Changing a minibinder against an Aspergillus zinc ribbon protein

The target was a GRF-like zinc ribbon domain-containing protein from Aspergillus.

Target sequence: MDPTSPHWAIRKAPRCLTCGSETRHRRTSRNNPNGNAGRPLYECTNSKCLKFSCFGDMRGVLMENPACNCSSLLHSRLQIAGRDRQYPRALHYTCAVGRCSYFSYLTNERDEKIIYTDPILAPAEMARRGL

Starting binder: GAEEDARLIAELERIHRDYGPEFAVNAAYLLVRSDRPVLRRAAREKLERLRAHGEELDEEKQRAIEELLEELRRKD

A model of the two together, with the target as the first chain:
Amino acid sequence: MDPTSPHWAIRKAPRCLTCGSETRHRRTSRNNPNGNAGRPLYECTNSKCLKFSCFGDMRGVLMENPACNCSSLLHSRLQIAGRDRQYPRALHYTCAVGRCSYFSYLTNERDEKIIYTDPILAPAEMARRGL
Amino acid sequence: GAEEDARLIAELERIHRDYGPEFAVNAAYLLVRSDRPVLRRAAREKLERLRAHGEELDEEKQRAIEELLEELRRKD
């Protein structure tokens, strides 16, 4: 496995949660500025939907993460919320395999959302940080 | 009980089938830490099969498999 390339881990494409259509393998742009350049993902094939389903790799899917709603044996994925979200840059867990709508913000002991404030780095470095 | 054990073992197989071997390693990890011997045995068997097909896994998961199998040996 090329250590600088995103590993394609999820072998079976999920169905789109919004419309039920098949999803297909895509990759983010090589110019992506959010640490996801070239990252594998599944996207809905329905031209009237086209929603992102999930990333296809193991970035952020750590053994210490809480289980997803899909299964007590299925670890969620840690992600940094995008600029379009209610709390940009907030750390959150989500379903790693695109099969349910599980979503949970990470909070500190005072119930405050944990915000990623460090620089966004190249994909390999972000992956080493568990993101 | 035995019924819940069987359900979890079947769930491990479903996760491997549906989502791939890396997720199966993570799921097996949870069963390695179970206090139920039948679940630890199921985890050992799954991890040994995954190790046998290790070229499908990244180096981090290959290393995780070896560490988990060693942990299981120490618990005996």

All structures and shifts in binding were predicted computationally, and none was confirmed by measurement.

In round one, changing the binder's F to Y at position 23 and K to S at position 61 was predicted to hurt binding. F23, on helix 2, had nestled among the target's I10, M58, V61, L74, A96 and V97. Tyrosine kept those neighbors and hydrogen-bonded to the backbone of target H75, while serine lost lysine's faint contacts. Burying a hydroxyl may have cost more than the bond returned. The starting binder remained our working design.

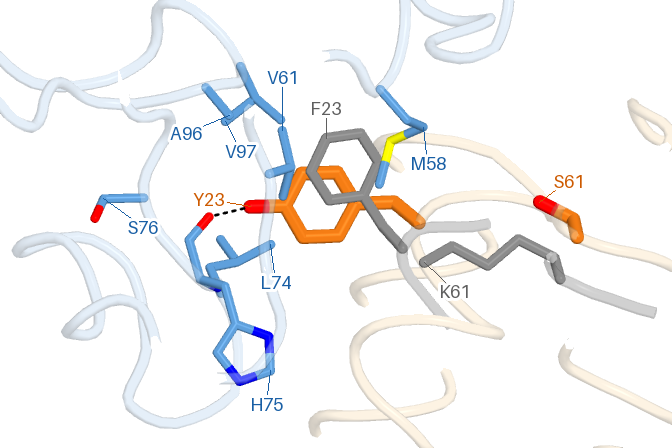
F to Y at position 23 and K to S at position 61, old side chains gray and new orange, with target residues including M58, L74 and H75 in blue. Throughout, dashed lines are the polar contacts of just the one model drawn; only those that persist from model to model count as bonds in the text.

Round two looked at E to R at position 11 and D to Y at position 18, and the predicted call was much weaker binding. On helix 1, position 11 switched its hydrogen bond from target S71 to S72, and position 18 lost its salt bridge to target K12. Removing two acids probably suited this lysine- and arginine-bearing surface poorly.

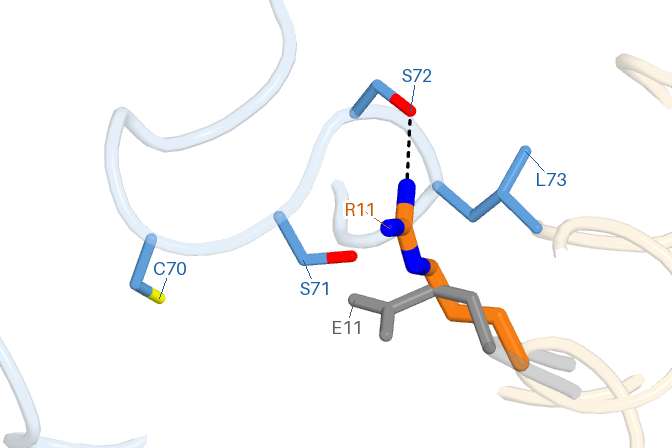
E to R at position 11, beside target S71, S72 and L73.

In round three, Y to M at position 19, F to Q at position 23, L to F at position 30 and L to N at position 31 seemed, by prediction, very unfavorable to binding. The binder could not be placed reliably. The old side chains had covered target L73, L74 and V97, so lost hydrophobic packing was a plausible cause.

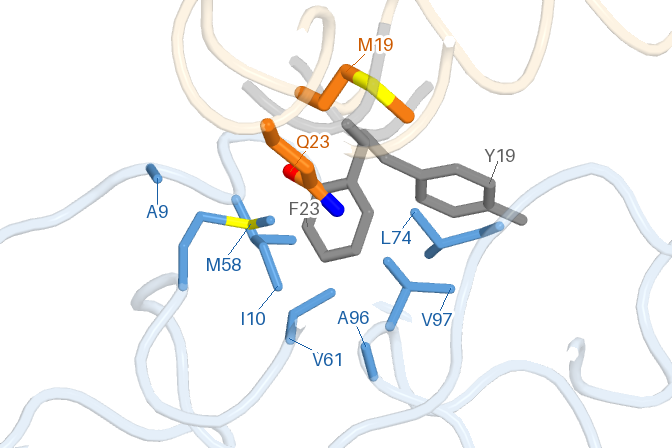
F to Q at position 23 and Y to M at position 19, with target M58, L74 and V97.

Round four's changes, F to Q at position 23 and K to E at position 61, were predicted to hurt binding badly. The binder shifted, and its Q23 only grazed target L74 and V97. A polar amide was presumably a poor substitute for a ring in that greasy patch.

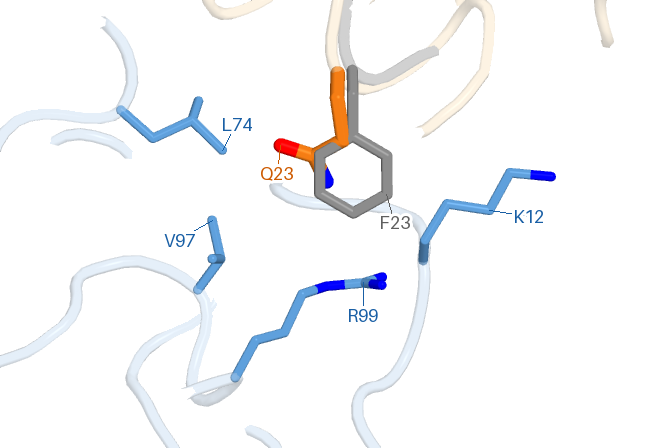
F to Q at position 23, with the old binder overlaid on the new pose near target L74 and V97.

For round five, D to E at position 18 and K to Y at position 61, the prediction was enhanced binding. Binder D18 had paired with target K12, whereas glutamate, one carbon longer, bridged to both K12 and R99. The binder's Y61, on helix 4, brushed target M58 and V61, and its I15 gained target L74. The acid's longer reach offered an explanation, though neither change was tested alone. Both entered the working design.

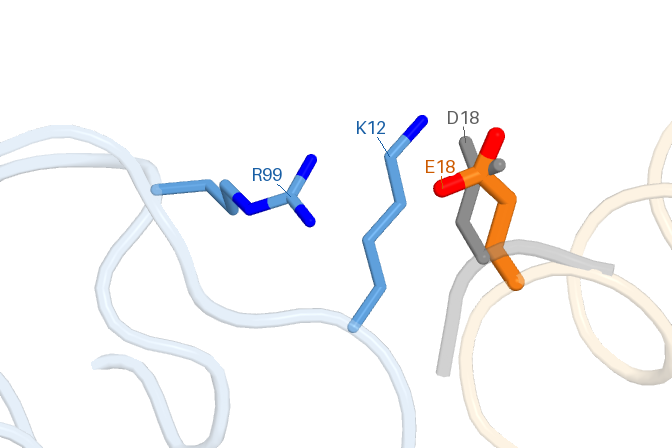
D to E at position 18, with target K12 and R99.

Placed in that design in round six, N to G at position 26 and L to V at position 30 appeared inconsequential for predicted binding. Both positions gave up packing against target H75, but the glycine backbone hydrogen-bonded to it, and binder V25 and L31 settled against target M63 and L73, respectively. Gains may have balanced losses, and neither change was kept.

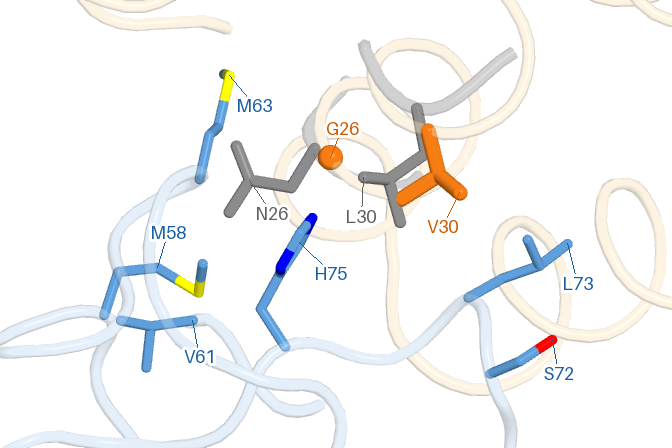
N to G at position 26 and L to V at position 30, near target M63, L73 and H75.

In round seven, E to Y at position 18, E to R at position 22, N to L at position 26 and A to I at position 27 were together predicted to hurt binding. The three helix 2 positions kept their packing partners, but tyrosine gave up the salt bridges to target K12 and R99, perhaps the main cost.

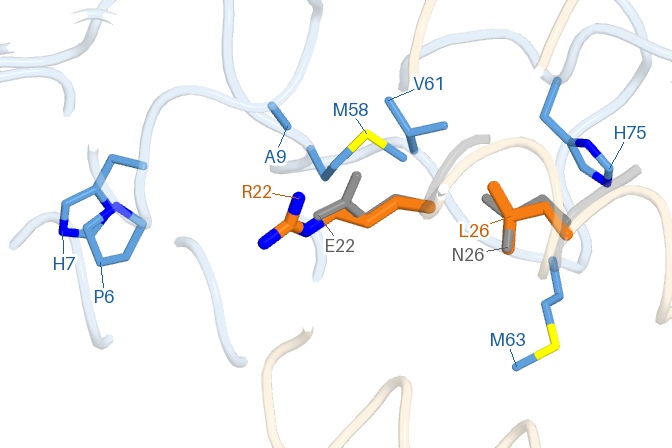
N to L at position 26 and E to R at position 22, with target A9, M58, M63 and H75.

Round eight tried I to M at position 15, E to D at position 18, G to Q at position 20 and L to W at position 31, and predicted binding fell sharply. Binder I15 had rested on target L73 and L74, and the binder's loop residue G20 had lain near target R11. No dependable arrangement emerged, so contacts could not explain the fall.

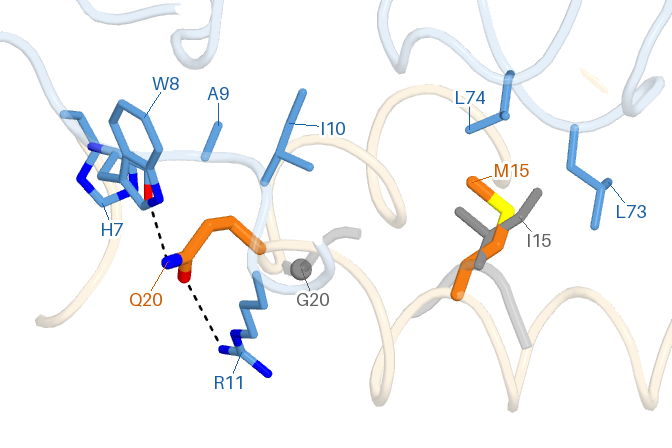
G to Q at position 20 and I to M at position 15, with target R11, L73 and L74.

It seemed from round nine's prediction that L to Y at position 8, Y to F at position 19, F to V at position 23 and V to R at position 25 were unfavorable to binding. Of the ring's former partners at position 23, valine reached only target M58, suggesting that being hydrophobic was not enough without the size. Binder E18 also lost its bridge to target K12.

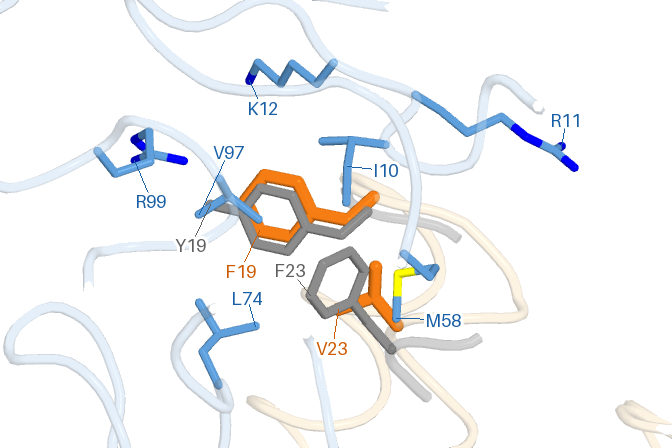
Y to F at position 19 and F to V at position 23, near target R11, M58 and V97.

Round ten's changes, L to M at position 12, E to K at position 22, N to L at position 26 and A to K at position 27, were expected to hurt binding severely. The complex was too uncertain to interpret. Binder A27 had sat against target L73, where a long, charged lysine may have fitted badly.

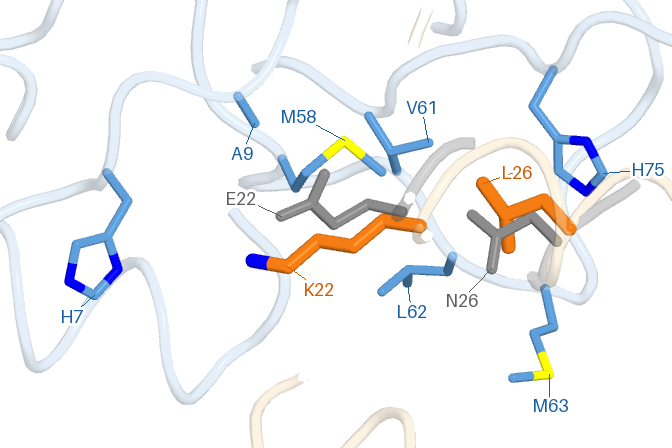
N to L at position 26 and E to K at position 22, with target M58, M63 and H75.

Round eleven looked at L to M at position 12, N to G at position 26, R to W at position 40 and K to S at position 46, and the predicted call was stronger binding. Glycine only skimmed target M63 and H75, where asparagine had packed, but binder V25 and L31 again met target M63 and L73. Losing the side chain may have let helix 2 sit closer. Binder M12 hardly reached the target, and W40 and S46 on helix 3 made no lasting contact, so the credit remained uncertain. All four were carried forward.

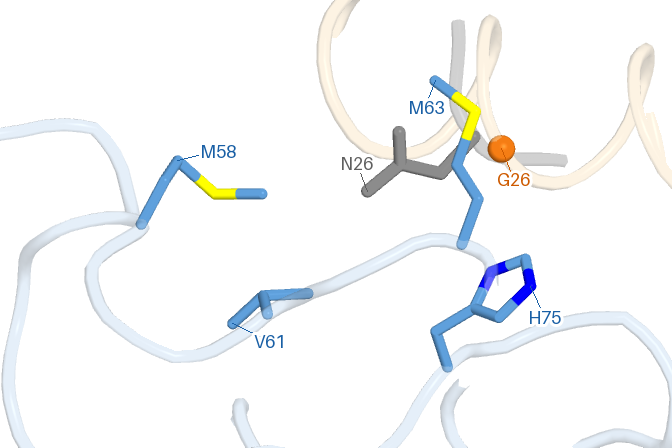
N to G at position 26, beside target M63 and H75.

In round twelve, E to W at position 22 and Y to E at position 29, placed in the new working design, seemed strongly unfavorable to modelled binding. Tryptophan added packing with target H7 and A9, and glutamate hydrogen-bonded to target H75. However, the binder moved and its E18 lost the bridge to target R99, so local gains may have disturbed the wider fit.

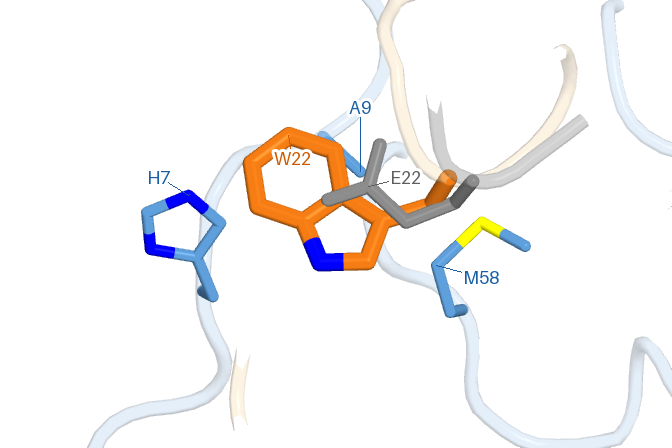
E to W at position 22, with target H7, A9 and M58.

In round thirteen, changing M to Y at position 12, E to W at position 18, G to Y at position 20 and F to W at position 23 was predicted to hurt binding. Binder Y20 spread along target W8 through R11, and new backbone hydrogen bonds formed. Yet position 18 lost its salt bridges and position 23 lost target I10, which possibly outweighed the added contact.

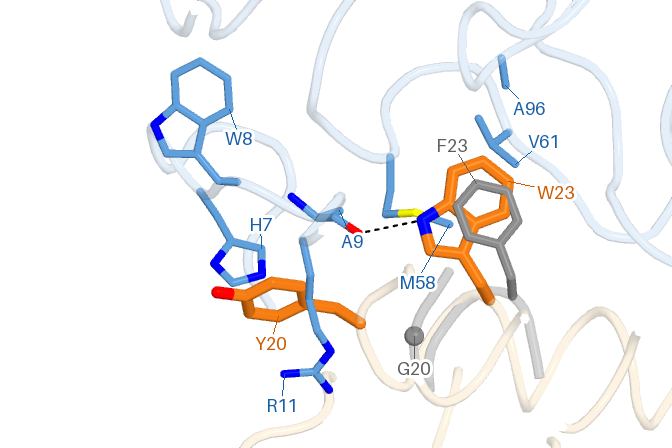
F to W at position 23 and G to Y at position 20, near target W8, A9, R11 and M58.

For round fourteen, I to V at position 15 and L to I at position 30, the prediction was essentially unchanged binding. The shorter valine loosened its hold on target L73 and L74, while isoleucine preserved leucine's packing with target L73 and H75. These conservative swaps appeared tolerated but were not kept.

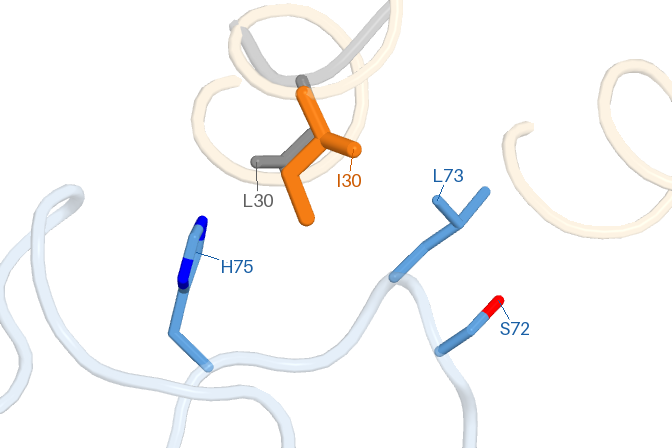
L to I at position 30, beside target S72, L73 and H75.

In round fifteen, R to W at position 17, Y to F at position 19, Y to F at position 29 and L to E at position 30 seemed inconsequential for computed binding. Both phenylalanines kept the tyrosines' packing, suggesting the hydroxyls were dispensable, and tryptophan merely brushed target R11. Binder E30 added a hydrogen bond to target H75, while binder E18 traded its salt bridge with target K12 for a backbone hydrogen bond. The working design stood.

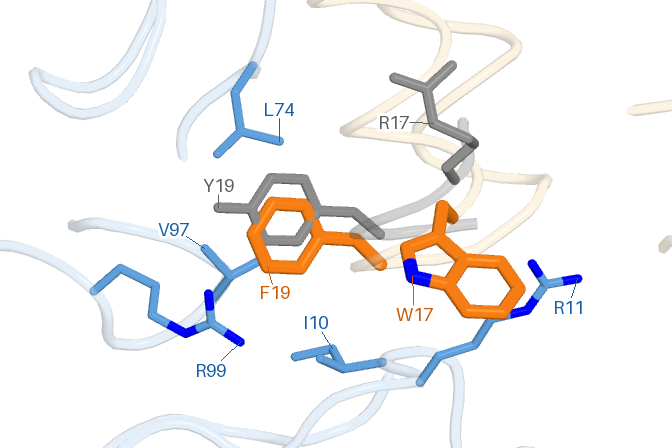
Y to F at position 19 and R to W at position 17, with target R11, L74, V97 and R99.

Round sixteen's changes, E to Q at position 18 and A to L at position 27, were predicted to hurt binding greatly. Neutral glutamine could not form the salt bridges to target K12 and R99. Leucine still met target L73, but the binder shifted and its F23 lost target V61 and A96. Lost charge, added bulk or both could have been responsible.

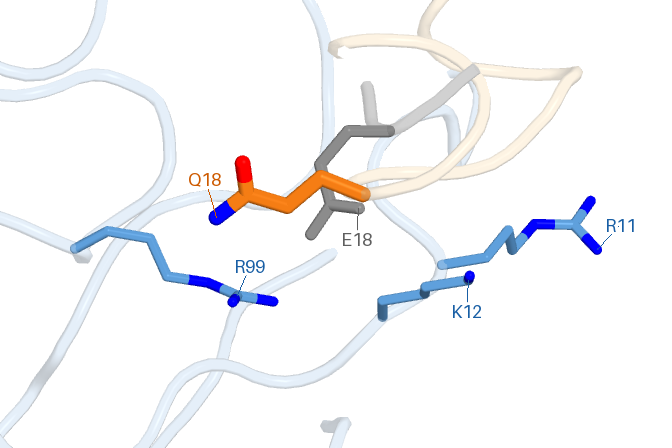
E to Q at position 18, near target R11, K12 and R99.

The best design overall was therefore round eleven's, carrying M12, E18, G26, W40, S46 and Y61. It was predicted to bind better than the start, with a confidently modelled interface.

Final binder: GAEEDARLIAEMERIHREYGPEFAVGAAYLLVRSDRPVLWRAARESLERLRAHGEELDEEYQRAIEELLEELRRKD

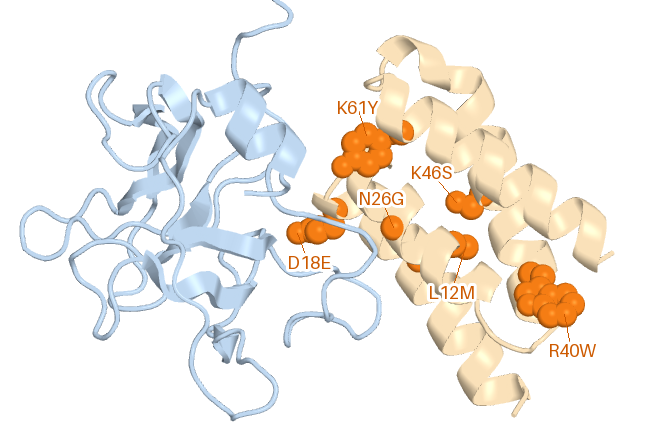
The whole final complex, with the target pale blue, the binder pale orange and side chains that differ from the start as orange spheres.

So what did this target want from a binder? The predictions favored phenylalanine at binder position 23, set among the target's I10, M58, V61, L74, A96 and V97, and glutamate at position 18, within reach of target K12 and R99. Around these, they favored an aromatic ring at position 19 and a largely hydrophobic cradle for target L73, built from binder positions 8, 15, 27, 30 and 31, with binder E11 hydrogen-bonding to target S71. Binder V25 and a ring at position 29 covered target M63, with glycine suiting position 26. Position 30 was forgiving, accepting valine, isoleucine or glutamate.

The predictions went against designs that replaced the binder's F23, removed its acids at positions 11, 18 or 22, or enlarged its G20 or A27. Those changes always came with others, so each lesson was an inference. Still, extra bulk and new hydrogen bonds repeatedly failed to improve predicted binding when the central ring or the salt bridges were disturbed.